Side-chain changes in a nanobody against an MdoG C-terminal domain

The site on this bacterial glucan biosynthesis periplasmic MdoG C-terminal domain-containing protein posed a mixed chemical problem. A binder had to cover greasy methionine and leucine side chains on a short helix and nearby loops while accommodating the acidic and polar groups around them. All structures and outcomes here were computed rather than measured, and real binding may differ.

Target: MPDQNPELGTVQATRTGIGGVVGQPRTYFSWRFAVDFSGGTLSMMDRHAGVEAVVSASRGEVELVSARPLHSINGFRAMFDLVPDDSTDPIDIRLYLRLGTQALTETWLYQYHPPAPEARPL

Starting nanobody (VHH): DVQLVESGGGSVQAGGSLRLSCAASGKSFSIYIMGWFRQAPGKEREGVAAGFAESGSTYYADSVKGRFTVSLDNAENTVYLQMNSLKPEDTALYYCAAIVRHLDSPNPNDLRFYWGQGTQVTVSS

Co-folded model of the target and the binder:
């Protein structure tokens, strides 16, 4: 019997750093996440397929969300910036890639511990 | 539902050629993406090549680029894989795969994924 569920891509790497737009003054703190996914049905996809990243966070705001092919791993790099609230409480983040209604990857789960507001670079 | 049926597998000497085909049949669907995966013993399944029905673009794994050619016949809901200059490393079970739109669905983004049963390709030295 044919398997109707796609083979899901998996996380290959997680990288983080300071958010913002290069060459512009920073007016608020944000933290950038880059998450690489590969495998499964992602290897059938290209830029024109309409792959999108779905991100949610328990606190703060998510911005600058993207998903782009990363040819070196035959996969995709998802990126987003997190703008934490004024709390130092942990922020739970979820991310996966989809095509239409069809999930293409496992869900990446991450707990971010923001620094105290006075310690944030701005 | 949609059913995928592969054919064209077999045994060939290194340097030889094979052509795989896979036809999709079913009710009220159109092909969105159709392509090929392969799995060698002890290895994970990997994507080989795919065709995009709407754009006409194609994808190839680096290991097969220049040797394999995928083509998609939208009118016949059939994908082909022409495999030239075959190497023993190409030995694997080759699966057809499709992402289709169901035309009777109220959701225009109702895309569903289907696998074929696989066809064996064996390349001897």
């Amino acid at each position: 019997m044919p398997d109707q569920n796609p083979e899901l891509g998996t996380v290959q790497a997680t990288r983080t750093g300071i958010g913002g737009v290069v060459g512009q003054p920073r007016t608020y703190f944000s933290w950038r996440f880059a998450v690489d996914f590969s495998g499964g049905t992602l290897s059938m996809m290209d830029r024109h397929a309409g792959v999108e990243a779905v991100v949610s966070a328990s606190r703060g705001e998510v911005e600058l969300v993207s998903a782009r092919p990363l040819h070196s791993i035959n996969g995709f790099r998802a990126m987003f910036d997190l703008v934490p609230d004024d709390s130092t409480d942990p922020i739970d983040i979820r991310l996966y890639l989809r095509l239409g209604t069809q999930a293409l990857t496992e869900t990446w789960l991450y707990q971010y511990h923001p620094p105290a507001p006075e310690a944030r670079p701005l | 539902d949609v059913q995928l049926v592969e054919s064209g597998g077999g045994s060939v000497q290194a340097g030889g050629s094979l052509r795989l085909s896979c036809a999709a049949s079913g009710k009220s669907f159109s092909i969105y993406i159709m392509g090929w995966f392969r799995q060698a013993p002890g290895k994970e399944r990997e994507g080989v090549a795919a065709g995009f029905a709407e754009s006409g673009s194609t994808y190839y794994a680096d290991s097969v680029k220049g040797r394999f050619t995928v083509s998609l016949d939208n009118a016949e809901n059939t994908v082909y894989l022409q495999m030239n200059s075959l190497k023993p490393e190409d030995t694997a079970l080759y699966y057809c795969a499709a992402i289709v739109r169901h035309l009777d669905s109220p959701n225009p983004n109702d895309l569903r994924f289907y696998w074929g049963q696989g066809t064996q390709v064996t390349v001897s030295s």

Residues are numbered sequentially along each chain, not by an antibody scheme. All changes were made in the binder, each set on the current lead, which was initially the starting nanobody.

Design 1. F52L and S55T altered CDR2, where Phe52 packed against target Met45, Asp46 and Ala49, and Ser55 had no steady contact. The variant was predicted to bind better and became the current lead. Leu52 lay against target His48 and Ala49, while Thr55 made no lasting contact. The smaller leucine may have fitted this loop more easily, though neither change was tested alone.

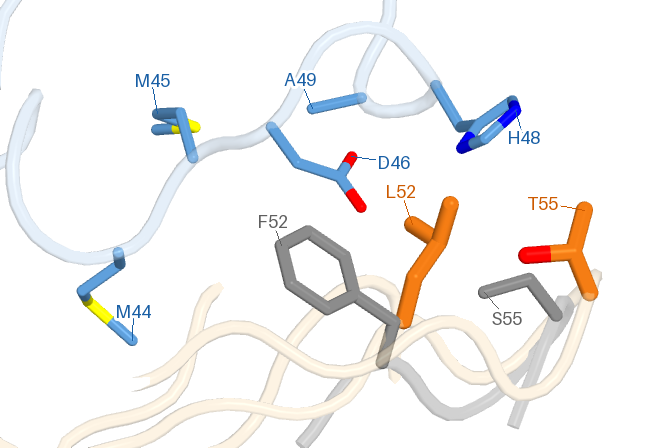
F52L and S55T near target Met45, Asp46, His48 and Ala49, with old side chains gray, new ones orange and target residues blue. Here and below, any dashes link polar atoms that lie close in one sampled model; a bond that most other predictions lack is treated as absent in the text.

Design 2. A50F and A97I enlarged alanines in CDR2 and CDR3 that both touched target Met44. The model indicated greatly impaired binding and could not place the binder reliably. The alanines probably left room for the methionine that bulkier groups would fill.

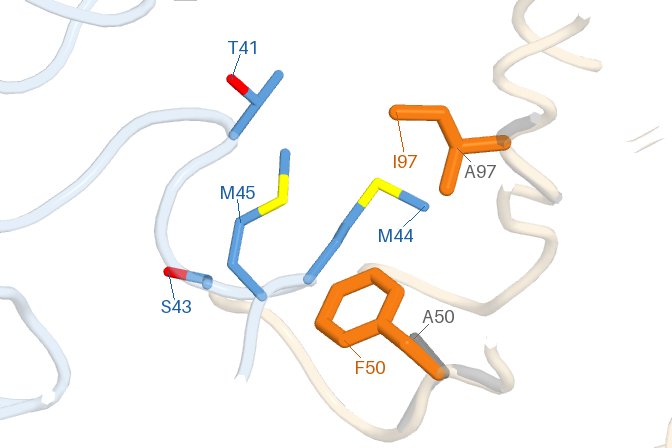
A50F and A97I laid onto the earlier pose, near target Thr41, Ser43, Met44 and Met45.

Design 3. N109Y, D110L and Y114R altered CDR3. Asn109 lay against target Gly100 and hydrogen-bonded through its backbone to target Thr101, which Asp110 grazed; Tyr114 packed against target Gln4. The modelled complex appeared far less stable than the current lead, and its arrangement was uncertain. Backbone bonds depend on loop shape, which these replacements may have disturbed.

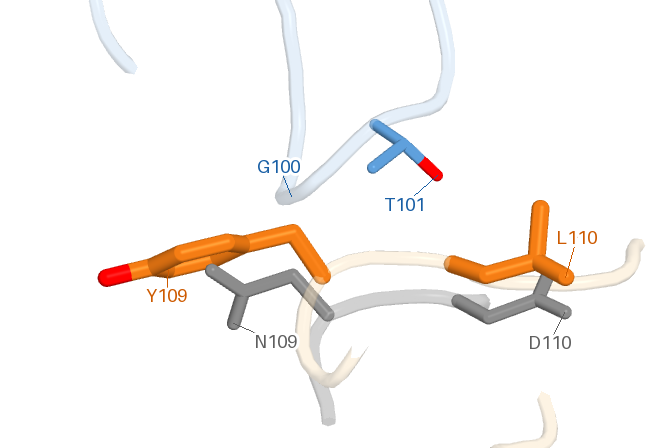
N109Y and D110L laid onto the earlier pose, beside target Gly100 and Thr101.

Design 4. G35E replaced a CDR1 glycine that just reached target Met44, and N109L replaced the asparagine beside target Gly100 and Thr101. The pair was predicted to be highly unfavorable to binding, and no dependable structure emerged. Glutamate may have forced charge against the methionine, or leucine may have failed to support the CDR3 loop.

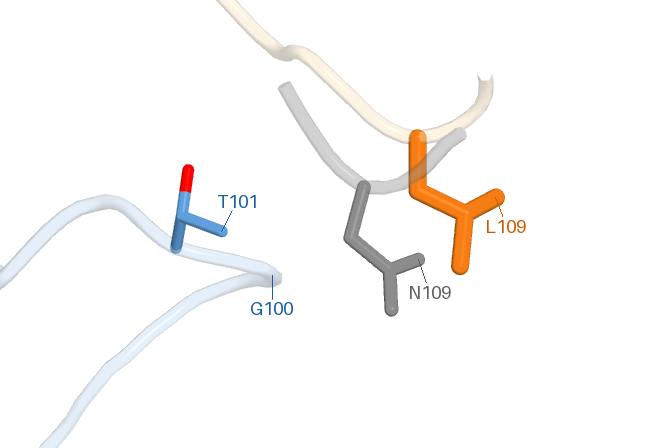
N109L laid onto the earlier pose, beside target Gly100 and Thr101.

Design 5. Y32M, S57R and N109P spanned all three CDRs. Tyr32 hydrogen-bonded to the backbone of target Ala49 and touched target Leu99, Ser57 brushed target Asp46 and His48, and Asn109 bonded to target Thr101. The variant was expected to bind far worse and had no settled position. Proline lacks a backbone NH and restricts loop shape, which made it a plausible cause, though not an isolated one.

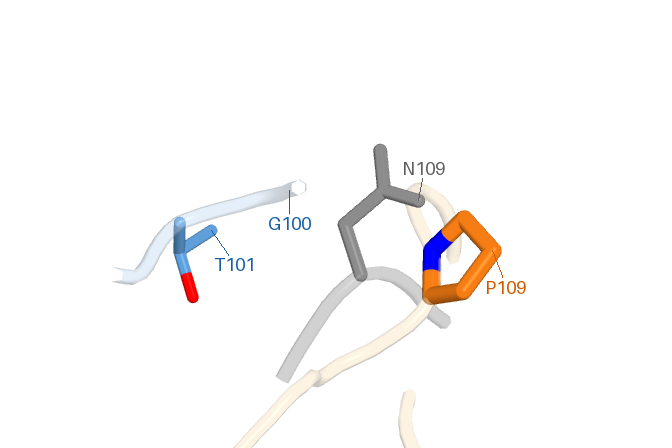
N109P beside target Gly100 and Thr101.

Design 6. Y32W and A50H replaced the tyrosine against target Ala49 and Leu99 and the alanine against target Met44. The model indicated impaired binding, with the interface unresolved. Both new rings were larger than the groups they replaced and may have crowded the target.

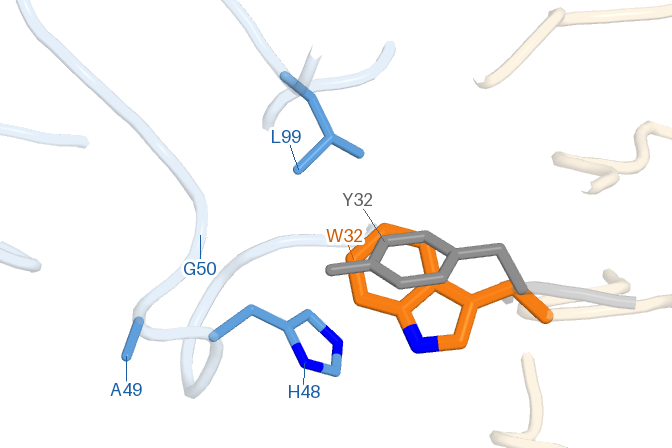
Y32W near target His48, Ala49, Gly50 and Leu99.

Design 7. A97N and F113S introduced polar groups where Ala97 met target Met44 and Phe113 covered target Pro6 and Thr41. The computed complex appeared less stable than the current lead, and its geometry was doubtful. Losing nonpolar packing, particularly the ring against proline, was a likely cost.

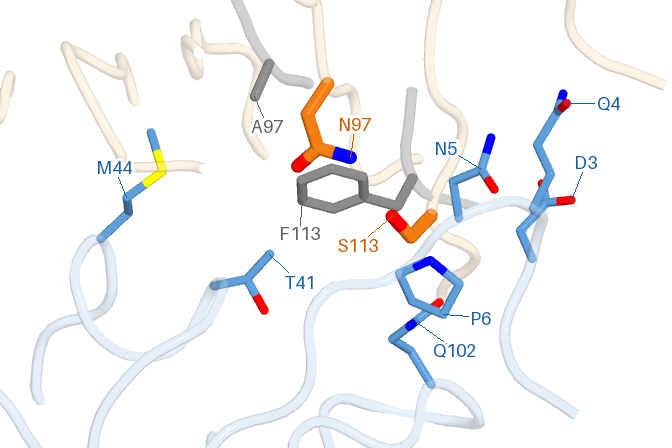
F113S and A97N near target Pro6, Thr41 and Met44.

Design 8. A50G and S57A trimmed the alanine touching target Met44 and the serine at the edge of target Asp46 and His48. Together they were predicted to be unfavorable, and no trustworthy placement was found. Removing a packing methyl group or a hydroxyl able to bond to aspartate could each have contributed.

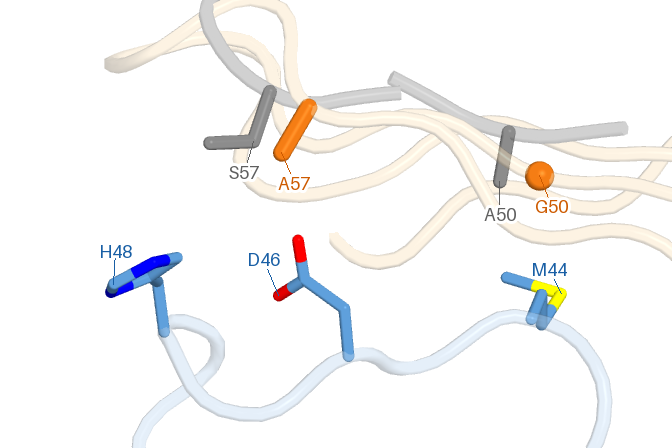
S57A and A50G near target Met44, Asp46 and His48.

Design 9. I33L, I99L and H102P were combined. Binder Ile33 packed against target Met44 and Met45, binder Ile99 met target Leu99, and binder His102 had no steady partner. The variant was predicted to bind better and became the current lead. Leu33 kept both methionines, binder Leu99 moved to target Gln102, and Pro102 stayed clear of the target. Binder Tyr59 gained contact with target Met44, Leu111 a backbone hydrogen bond to target Thr101, and Phe113 contact with target Asn5. Binder Leu52, Ala97 and Phe113 lost touch with target His48, Met44 and Thr41, respectively. The interface seemed to have reseated, with no single change clearly responsible.

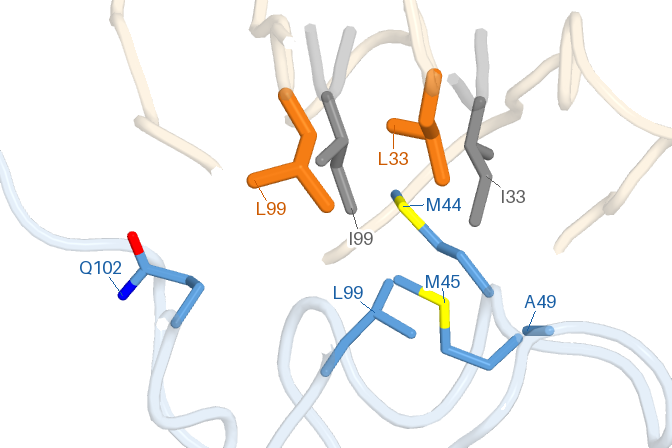
I33L and I99L near target Met44, Met45, Leu99 and Gln102.

Design 10. N109T and L111P replaced residues whose backbones hydrogen-bonded to target Thr101; Leu111 also packed against target Leu99. The model indicated severely impaired binding and gave no credible arrangement. Branched threonine and rigid proline may have distorted the backbone that paired with this target loop.

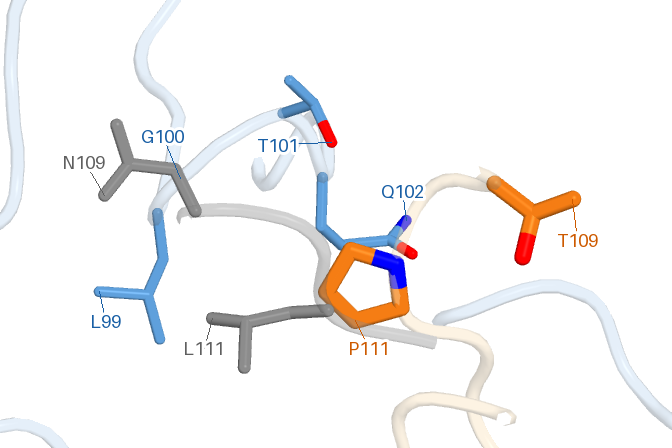
L111P and N109T beside target Leu99, Gly100, Thr101 and Gln102.

Design 11. Y32I replaced the tyrosine that bonded to target Ala49 and packed against target Leu99, and N107D replaced an asparagine grazing target Thr101. The modelled complex appeared more stable, and this design became the current lead. Ile32 only skimmed target Leu99, and Asp107 remained peripheral. Binder Leu52 and Ser57 gained packing with target Asp46, and Leu111 gained a backbone hydrogen bond to target Gln102, which binder Leu99 no longer packed against. The tyrosine's hydrogen bond was thus dispensable here, and the benefit may have been indirect.

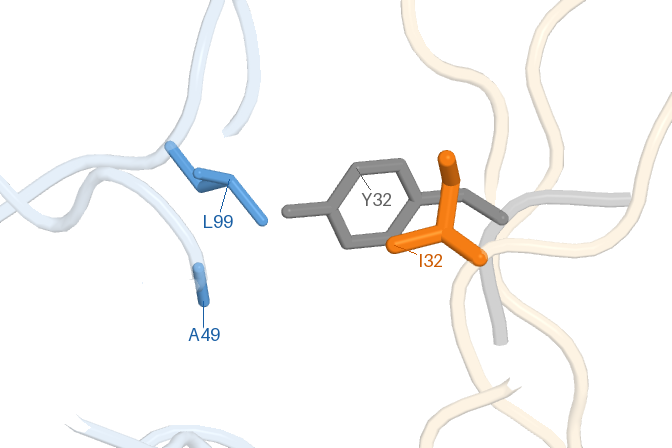
Y32I near target Ala49 and Leu99.

Design 12. A50D and Y59F altered the alanine against target Met44 and the tyrosine against target Ser43 and Met44. They were predicted to be strongly unfavorable, leaving the binder's position uncertain. Burying a carboxylate beside methionine seemed a likelier cost than losing the tyrosine hydroxyl.

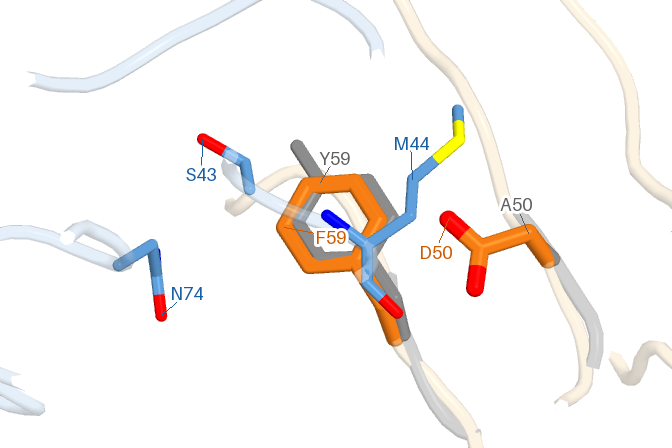
Y59F and A50D laid onto the earlier pose, near target Ser43, Met44 and Asn74.

Design 13. D104G and S105G removed CDR3 side chains that had no steady target contact. The variant was expected to bind about as well, and the current lead was kept. The glycines also stayed clear, although binder Asp110 gained a hydrogen bond to target Thr101. This stretch probably contributed little to the interface.

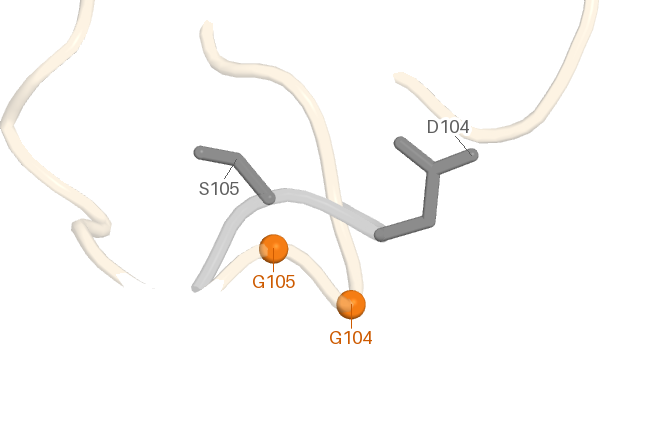
D104G and S105G, with no target residue close enough to be drawn.

Design 14. L52F and T55S restored the starting residues, alongside F113Q. By then Leu52 packed against target Met45 and Asp46, Thr55 bonded to target Asp46 and touched target His48, and Phe113 covered target Asn5 and Pro6. The model indicated greatly impaired binding in a different orientation. Phe52 lay among target Thr41, Met45, Leu99, Gln102 and Leu104, Ser55 bonded to target Gln102, and Gln113 bonded to target Ser43 and touched target Met44. Losing the ring at binder position 113 may have released the original arrangement, and the new contacts did not appear to compensate.

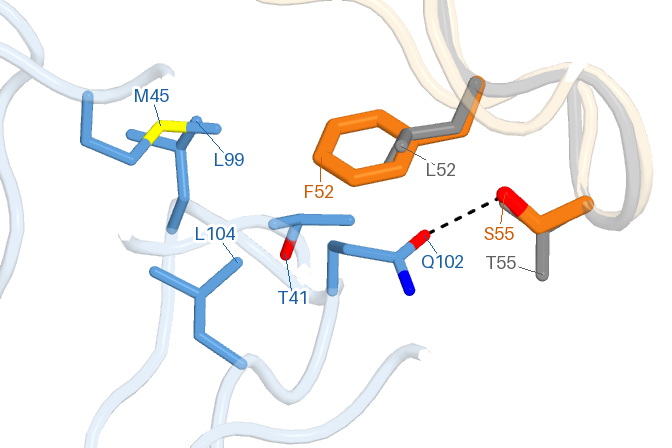
L52F and T55S, with the old binder laid onto the new pose, near target Thr41, Met45, Leu99, Gln102 and Leu104.

Design 15. F113I and Y114S removed the rings that covered target Asn5 and Pro6 and brushed target Gln4. The computed complex appeared much less stable than the current lead and was poorly defined. Isoleucine kept the hydrophobicity but perhaps could not replace a flat aromatic face.

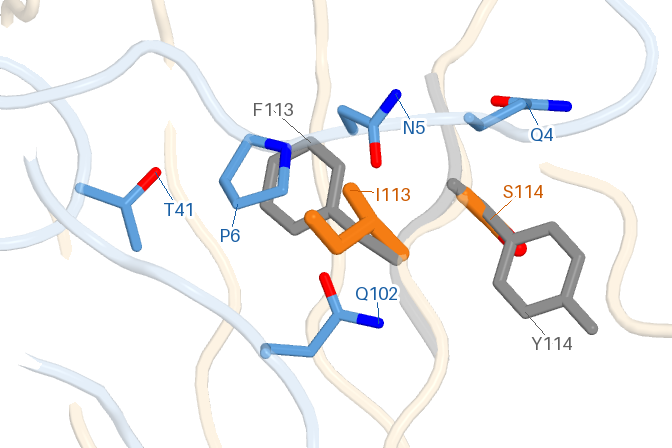
F113I and Y114S laid onto the earlier pose, near target Gln4, Asn5 and Pro6.

Design 16. D107N, L111F and Y114H altered CDR3. Asp107 and Tyr114 lightly touched target Thr101 and Gln4, respectively, while Leu111 packed against target Leu99 and backbone-bonded to target Thr101 and Gln102. The set was predicted to be very unfavorable. Asn107 and His114 remained marginal, and Phe111 added contact with target Gly100 but lost the Gln102 bond. In the framework, Phe37 left target Gly40, and Arg45 lost its salt bridge to target Glu7. The larger side chain at binder position 111 may have shifted the interface.

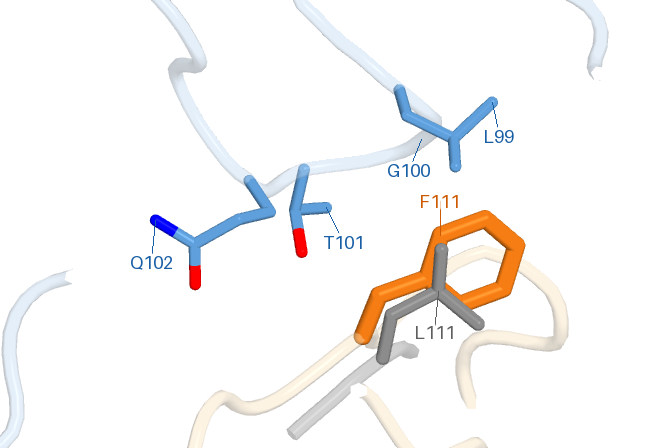
L111F beside target Leu99, Gly100, Thr101 and Gln102.

Design 17. I32L, L99F and F113N were combined. Binder Ile32 skimmed target Leu99, binder Leu99 lay loosely among target Met45, Leu99 and Gln102, and Phe113 covered target Asn5 and Pro6. The variant was predicted to bind far worse and could not be positioned with confidence. Loss of the Phe113 ring again offered an explanation, though crowding by Phe99 was also possible.

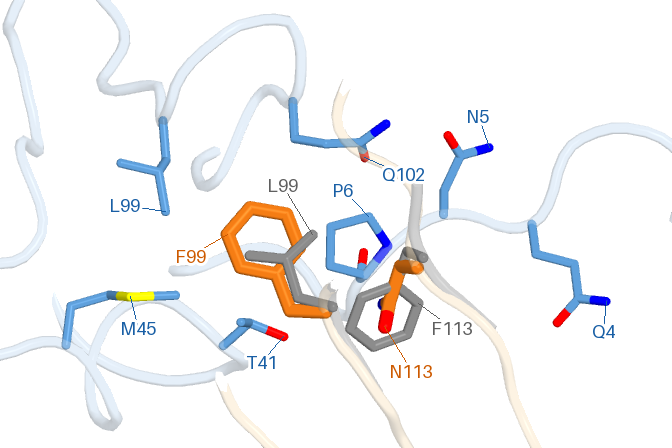
F113N and L99F laid onto the earlier pose, near target Asn5, Pro6, Met45, Leu99 and Gln102.

Design 11 was the best overall, carrying Y32I, I33L, F52L, S55T, I99L, H102P and N107D. It was predicted to bind far better than the starting nanobody, although confidence in its interface was only moderate.

Final nanobody: DVQLVESGGGSVQAGGSLRLSCAASGKSFSIILMGWFRQAPGKEREGVAAGLAETGSTYYADSVKGRFTVSLDNAENTVYLQMNSLKPEDTALYYCAALVRPLDSPDPNDLRFYWGQGTQVTVSS

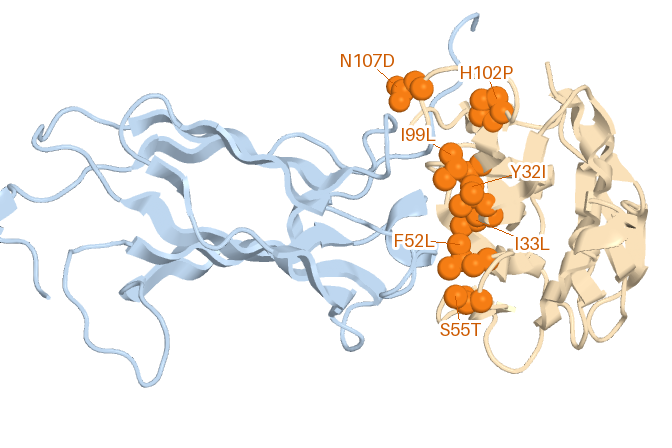
The final complex, with the target pale blue, the binder pale orange and side chains that differ from the start as orange spheres.

Because changes were always combined, preferences at single positions remained inferences. The predictions favored a snug, largely nonpolar surround for target Met44 and Met45, formed by binder Leu33, Phe37, Ala50, Leu52 and Tyr59, with hydroxyls at binder positions 55 and 57 to meet target Asp46. In CDR3, they favored Asn109 and Leu111 presenting their backbones to target Thr101 and Gln102, with Leu111 against target Leu99 and aromatic Phe113 over target Asn5 and Pro6. The framework added a salt bridge from Arg45 to target Glu7, and hydrogen bonds from Asp62 to target Asn74 and from Trp115 to target Gln4 and Asn5. The predictions argued against bulk or charge near target Met44, glycine at binder position 50, and proline at binder positions 109 and 111. Every design that replaced binder Ala50, Ala97, Asn109, Leu111, Phe113 or Tyr114 was predicted to bind worse.